Biochemist: The target is a DNA-directed DNA polymerase from Vibrio ishigakensis, possibly just one domain, and the binder is an 86-residue minibinder.

Target sequence: MFGISYPWLKPTWGKLTQALEQDTLPSALLVSASQGMGAHEVIDSLAATLLCTNSSNEPCGFCHACSLVEAGTHPDLHQVSPLEGKSSISVDQIRDCNRYALESSQLNGLRIIVISPAERMTEAAMNALLKTLEQPPEQCVFILSSFEPHSCCRLLNRDAKLAYRSADAR

Starting binder, our first reference: MRIENAGPNGKLRMLVIELEPAQHFREGRDFMEQEIREADSLEAVEELFEALRMFREEMRKQGMPQEFFERLERLFELAREKAAEQ

The two are predicted to dock like this:
Amino acid sequence: MFGISYPWLKPTWGKLTQALEQDTLPSALLVSASQGMGAHEVIDSLAATLLCTNSSNEPCGFCHACSLVEAGTHPDLHQVSPLEGKSSISVDQIRDCNRYALESSQLNGLRIIVISPAERMTEAAMNALLKTLEQPPEQCVFILSSFEPHSCCRLLNRDAKLAYRSADAR
Amino acid sequence: MRIENAGPNGKLRMLVIELEPAQHFREGRDFMEQEIREADSLEAVEELFEALRMFREEMRKQGMPQEFFERLERLFELAREKAAEQ
Repeated sequence: MFGISYPWLKPTWGKLTQALEQDTLPSALLVSASQGMGAHEVIDSLAATLLCTNSSNEPCGFCHACSLVEAGTHPDLHQVSPLEGKSSISVDQIRDCNRYALESSQLNGLRIIVISPAERMTEAAMNALLKTLEQPPEQCVFILSSFEPHSCCRLLNRDAKLAYRSADAR
Repeated sequence: MRIENAGPNGKLRMLVIELEPAQHFREGRDFMEQEIREADSLEAVEELFEALRMFREEMRKQGMPQEFFERLERLFELAREKAAEQ
């Protein structure tokens, strides 16, 4: 069952659904959360909503795409994590992911790539991903999650962008 | 939740969602307060009671300080007042 069950996540989900309805969502997202915050609900619900064929702001739960996402078998939803027995996401995994992002979708919609945990990417893997994200393929959405504070500073370029963080009020 | 310019050249637009414990929990509490004020049926208020109970239990597990719970108890009071209006 998709959906946001944790009350503390509902304001965030509301802002995301508003962005979806207004078609203002960028092609790359980063969810940064401490363990136990339930970030997976946001990521899973967002992916299901983007792939749903009947709805623009929540998964309908009854279309073919929703059934495939619930079963974990949707061909246009790809999850990237360390391989069995490994602690890191390798550059080869990201290169495969980048090649997949250039392919046409199998169900005539968006392609969704979830990279979790993003802090486990090697430096080479991170650099390879950034090249793709700066010129993202059409109809492809990347969702990254991170569970360690400050682990994605290079991705966010925070050492060179301190002024942007201080402008958060606007 | 904000849009940031990311990447080595600052040209990658990325939506950043930070679920920081203290701030995120305060926003969740504020959201629930607004939901209580906007409720227009007894059923809606009863759902909010269940949500408040779940939220309180999770915040206890997360070790939030006592002053957080004092503010949360005021939401339970607001919900009871709203239920009496229905």

Where does it sit?

Structural biologist: The binder's second strand pairs with the target's strand at A28 to S32, while its helices cover target P7, W8, P11 and M37. Its first strand lies near target L156 and R158. Structures and binding effects alike are computed, so they may be mistaken.

Biochemist: What does the first trial, R2E/H24M, do?

Structural biologist: It is predicted to strengthen binding greatly and becomes the reference. Binder R2 lay near target R158, and glutamate removes that like-charge pairing without making a steady contact. In the first helix, M24 loses histidine's backbone hydrogen bond and L9 contact but stays against target W8 and M37. Either change could be responsible.

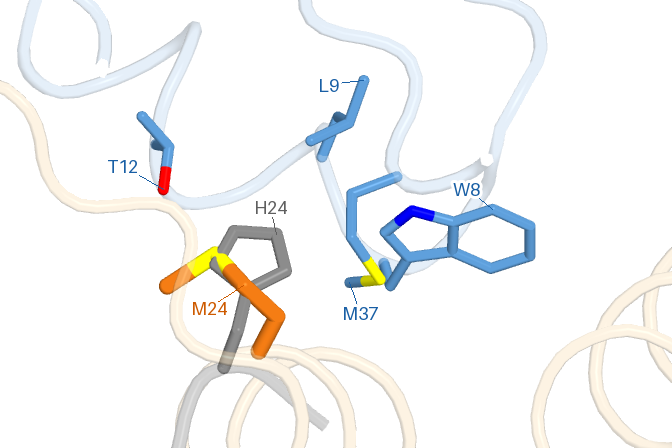
H24M near target W8, L9, T12 and M37, with the old side chain gray, the new orange and target residues blue. Each close-up shows one of several predicted models, with close polar atoms joined by dashes; only those that persist from model to model count as bonds in the text.

Biochemist: And A6V/E18D, in the strands?

Structural biologist: That is predicted to bind worse. V6 only grazes target L156, which alanine rested against. D18 loses the salt bridge to target R158, perhaps because aspartate is too short.

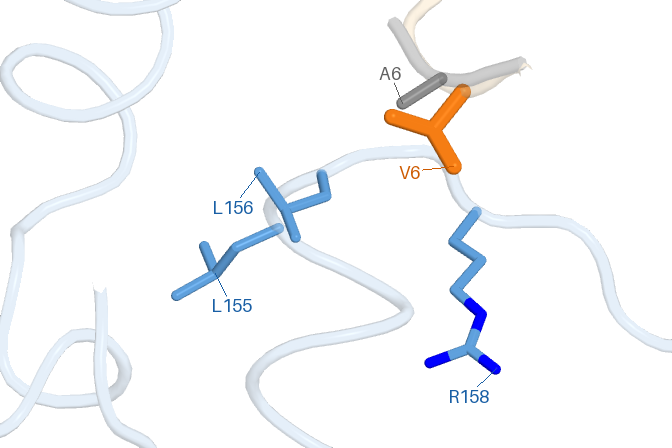
A6V beside target L155, L156 and R158.

Biochemist: What about V16I/M24T?

Structural biologist: Binding is predicted to weaken. I16 adds target L30 to its L156 contact, and T24 keeps target W8 and M37. Binder F25 and M54 lose contacts, but no clear cause emerges.

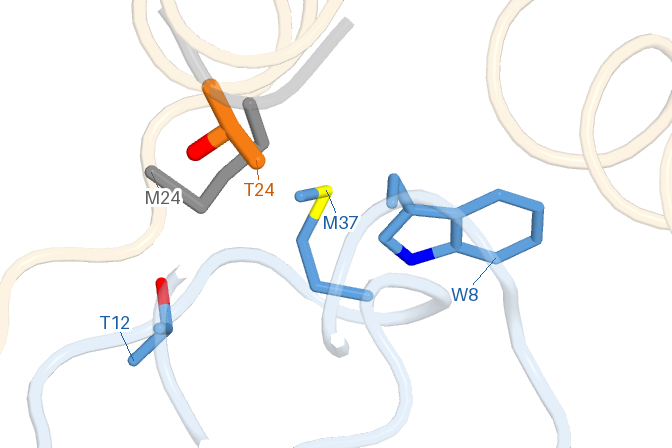
M24T with target W8, T12 and M37.

Biochemist: How does F31T/E58K fare?

Structural biologist: It is predicted to bind far worse. Small T31 keeps target P11 but loses K10. In the second helix, E58 lay against target W8 and G36, whereas lysine leaves W8 and only skims the nearby loop. Both changes thin the cover over the target's helix.

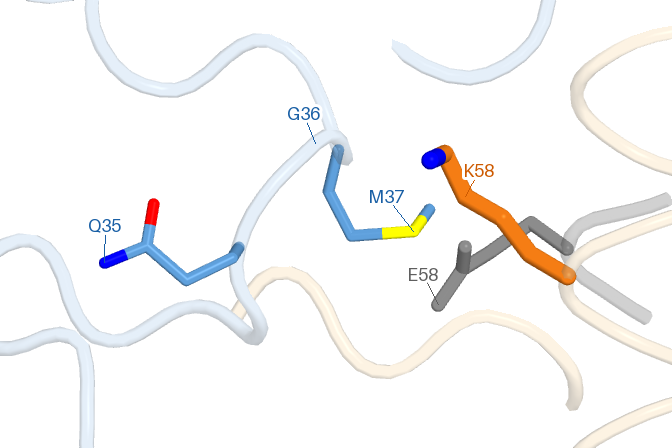
E58K near target Q35, G36 and M37, with the old binder laid onto the new pose.

Biochemist: And A6V/F31M?

Structural biologist: The prediction is much weaker binding. V6 still meets target L156, and M31 still meets K10 and P11, but binder F25, M54 and F55 lose contacts. A rigid ring at 31 may brace the helical face better than a flexible chain.

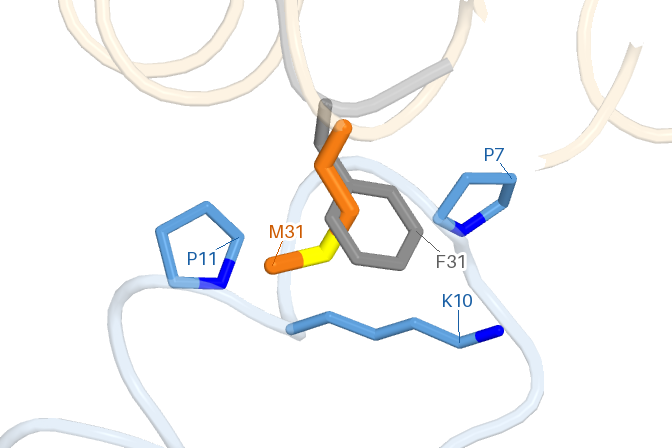
F31M beside target P7, K10 and P11.

Biochemist: What happens with R13V/M32F?

Structural biologist: This pair is predicted to weaken binding sharply. Either residue at 13 only brushes target P26 and A28, and F32 keeps target P7. New hydrogen bonds form elsewhere, but binder F25 leaves target W8 and M37, possibly because the added bulk shifts its helix.

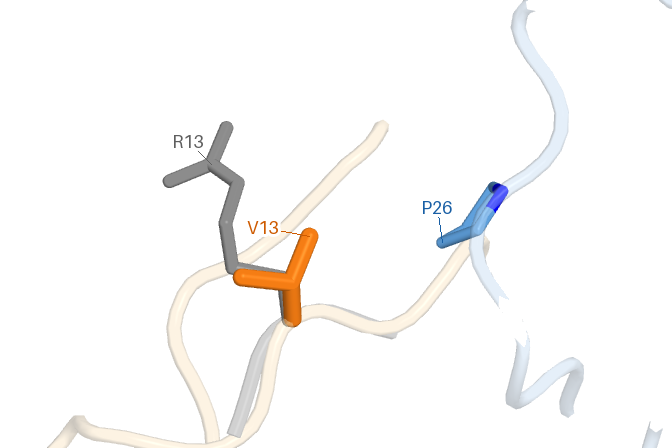
R13V near target P26.

Biochemist: Next, A6V/E58Q?

Structural biologist: It is predicted to bind much worse. V6 retains target L156, while Q58 retains W8 and hydrogen-bonds to the G36 backbone. The losses lie elsewhere: binder F25 leaves target W8 and M37, and F31 leaves K10.

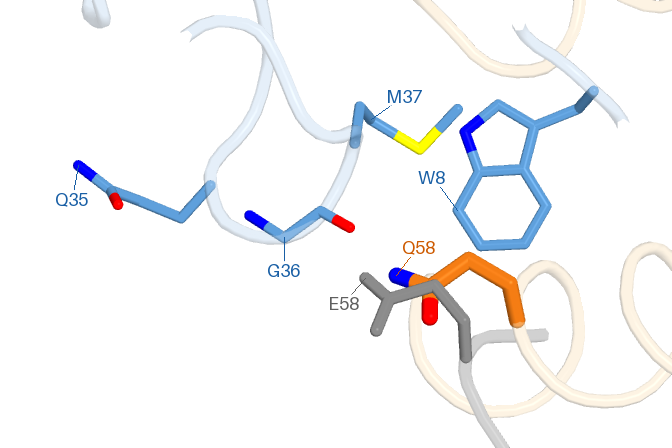
E58Q with target W8, Q35, G36 and M37.

Biochemist: What of E4D/Q62I?

Structural biologist: A large loss of binding is predicted. D4 preserves the salt bridge to target R158. I62 still touches target M37, but its hydrocarbon side chain cannot replace glutamine's hydrogen bonds to S34 and the Q35 backbone, a plausible cost.

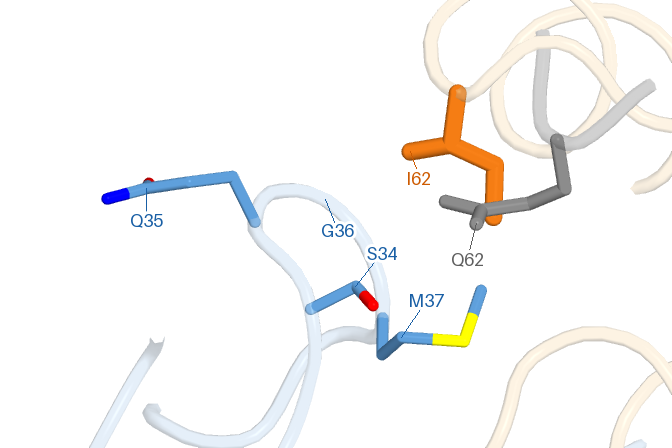
Q62I beside target S34, Q35, G36 and M37.

Biochemist: And L19S/A51V?

Structural biologist: That is predicted to weaken binding. Binder L19, just past the second strand, nestled among target L9, V31, A33 and A39. Serine keeps only the backbone hydrogen bond to S32, probably leaving that hydrophobic hollow unfilled. V51 meets target P7 as alanine did.

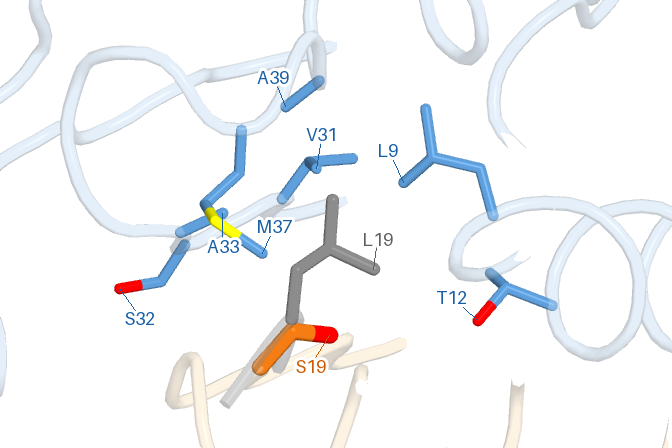
L19S among target L9, T12, V31, S32, A33, M37 and A39.

Biochemist: What does A6V/M24T give?

Structural biologist: It is predicted to bind better and becomes the reference. V6 keeps target L156, and T24 keeps W8 and M37, so contacts don't explain the gain. Both changes appeared earlier in losing pairs, a reminder that a pair's outcome cannot be assigned to each member.

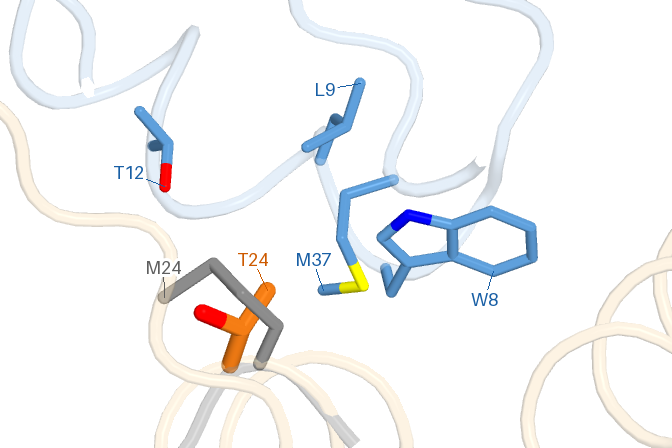
M24T near target W8, L9, T12 and M37.

Biochemist: Then P21Y/T24R, in the first helix?

Structural biologist: Binding is predicted to weaken greatly. Y21 loses proline's contact with target M37, and R24 leaves M37 and hardly reaches W8. Binder Q62 also loses its hydrogen bonds. Large polar side chains seem ill suited to this hydrophobic patch.

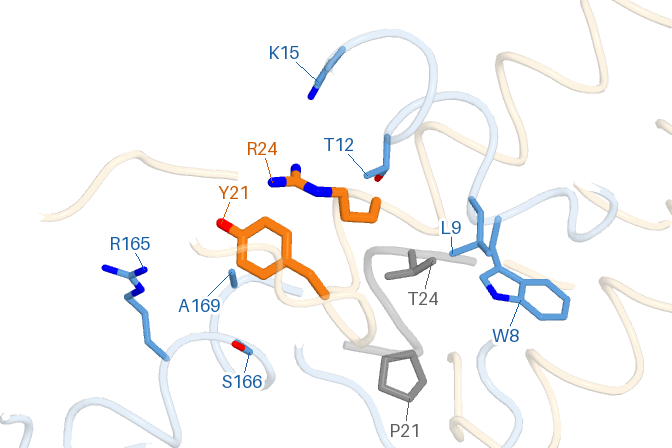
T24R and P21Y with target W8, L9, T12, K15, R165, S166 and A169.

Biochemist: How about M1Y/G28N?

Structural biologist: The design is predicted to bind far worse. Y1 hydrogen-bonds to the target's K15 backbone but gives up L16. N28 makes only glancing contact, like glycine, while neighbouring binder E27 loses target P11 and its salt bridge to K15. Crowding at either position could be involved.

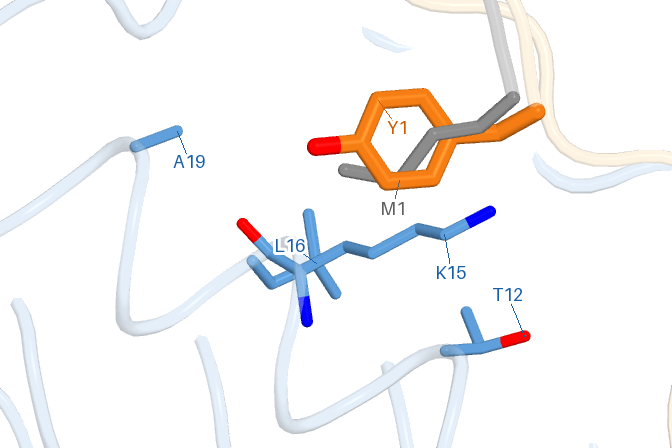
M1Y beside target T12, K15, L16 and A19.

Biochemist: And P8E/M32D?

Structural biologist: Much weaker binding is predicted. Loop residue 8 makes little contact either way, though glutamate puts a negative charge near target E134. D32 trades target P7 for K10, and the whole binder shifts. Aspartate is probably a poor match for a proline ring.

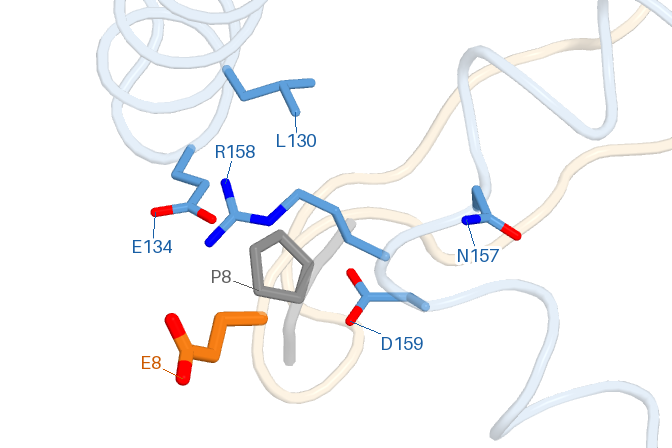
P8E near target L130, E134, N157, R158 and D159.

Biochemist: What does L12I/E57R do?

Structural biologist: It is predicted to strengthen binding and becomes the reference. In the second strand, L12 touched target L133, while I12 also reaches L130 and E134. Binder G7 gains a backbone hydrogen bond to target L155. Position 57 has no steady contact either way, so isoleucine's fit is the more visible explanation, though no trial isolates it.

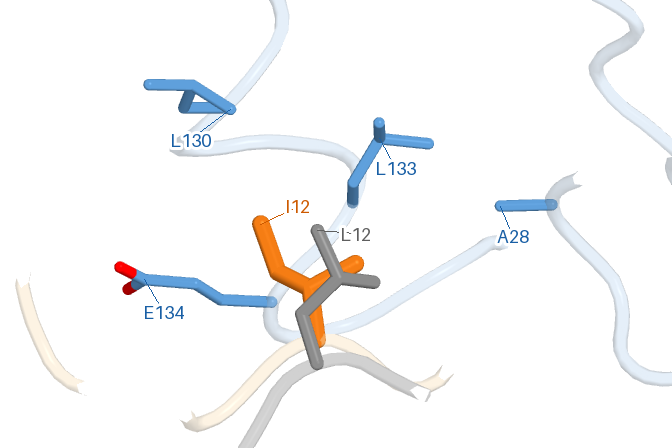
L12I with target A28, L130, L133 and E134.

Biochemist: And R26Q/G28D?

Structural biologist: That is predicted to bind much worse. Neither residue at 26 holds the target, and D28 only brushes target P11. Binder T24 loses target M37, and F25 loses both W8 and M37. There may be little room for a side chain at 28.

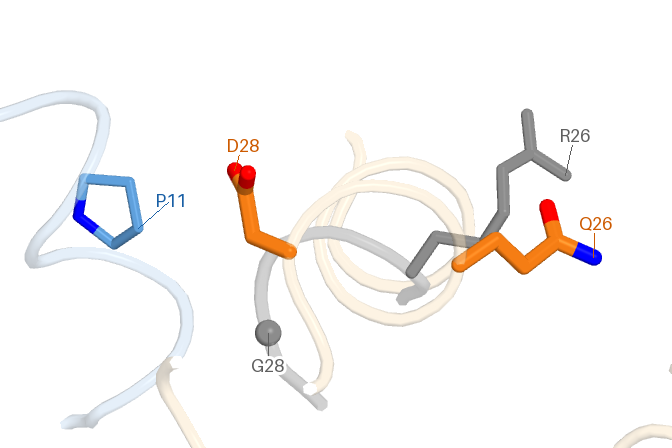
G28D and R26Q near target P11, with the old binder laid onto the new pose.

Biochemist: What about E2R/E58Q?

Structural biologist: It is predicted to weaken binding. Position 2 has no steady contact either way. Q58 keeps target W8 and hydrogen-bonds to the G36 backbone, so contacts offer little explanation. Both changes remove negative charge, which may matter with target R158 and K10 at the site.

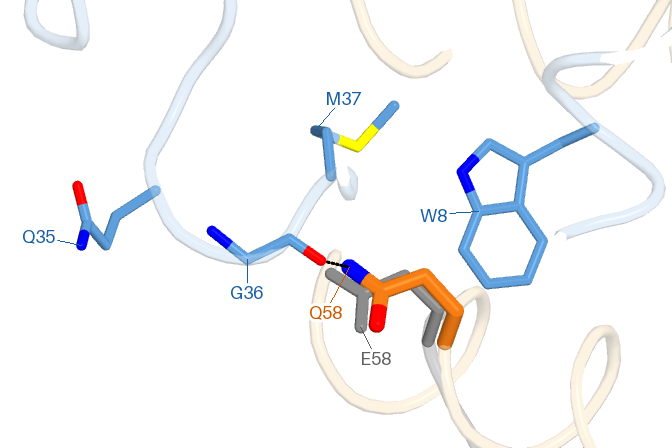
E58Q beside target W8, Q35, G36 and M37.

Biochemist: Which design is best overall?

Structural biologist: The one from trial 14, carrying R2E, A6V, L12I, H24T and E57R. It is predicted to bind far better than the start, with a confidently modelled interface.

Final sequence: MEIENVGPNGKIRMLVIELEPAQTFREGRDFMEQEIREADSLEAVEELFEALRMFRREMRKQGMPQEFFERLERLFELAREKAAEQ

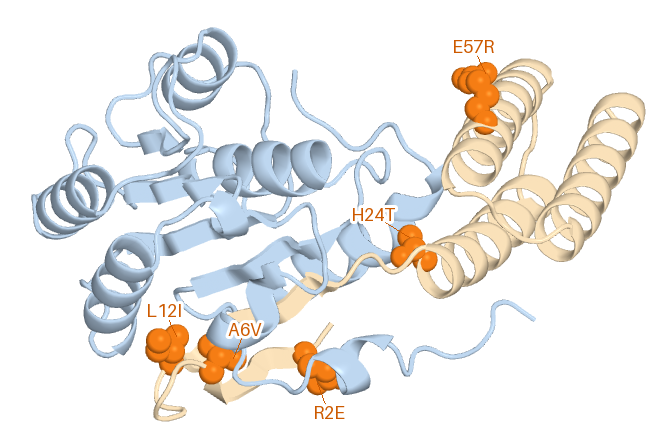
The whole final complex, with the target pale blue, the binder pale orange and side chains that differ from the start as orange spheres.

Biochemist: So what does this target want?

Structural biologist: The predictions favor backbone pairing of binder L15, I17 and L19 with the target's strand, flanked by hydrophobic side chains: isoleucine at 12 against target L130 and L133, methionine at 14, and leucine at 19 against target L9 and A33. Over target P7, W8, P11 and M37, they favor P21, threonine or methionine at 24, phenylalanine at 25 and 31, methionine at 32, and glycine at 28.

Polar contacts complete the interface: binder E4 and E18 to target R158, E27 to K15, and Q62 to the S34 loop, with glutamate preferred at 2 and 58. Since changes came in pairs, the warnings are tentative: avoid arginine at 2 or 24, charge at 28 or 32, shorter side chains at 18 or 19, and anything that pulls binder F25 off target W8 and M37.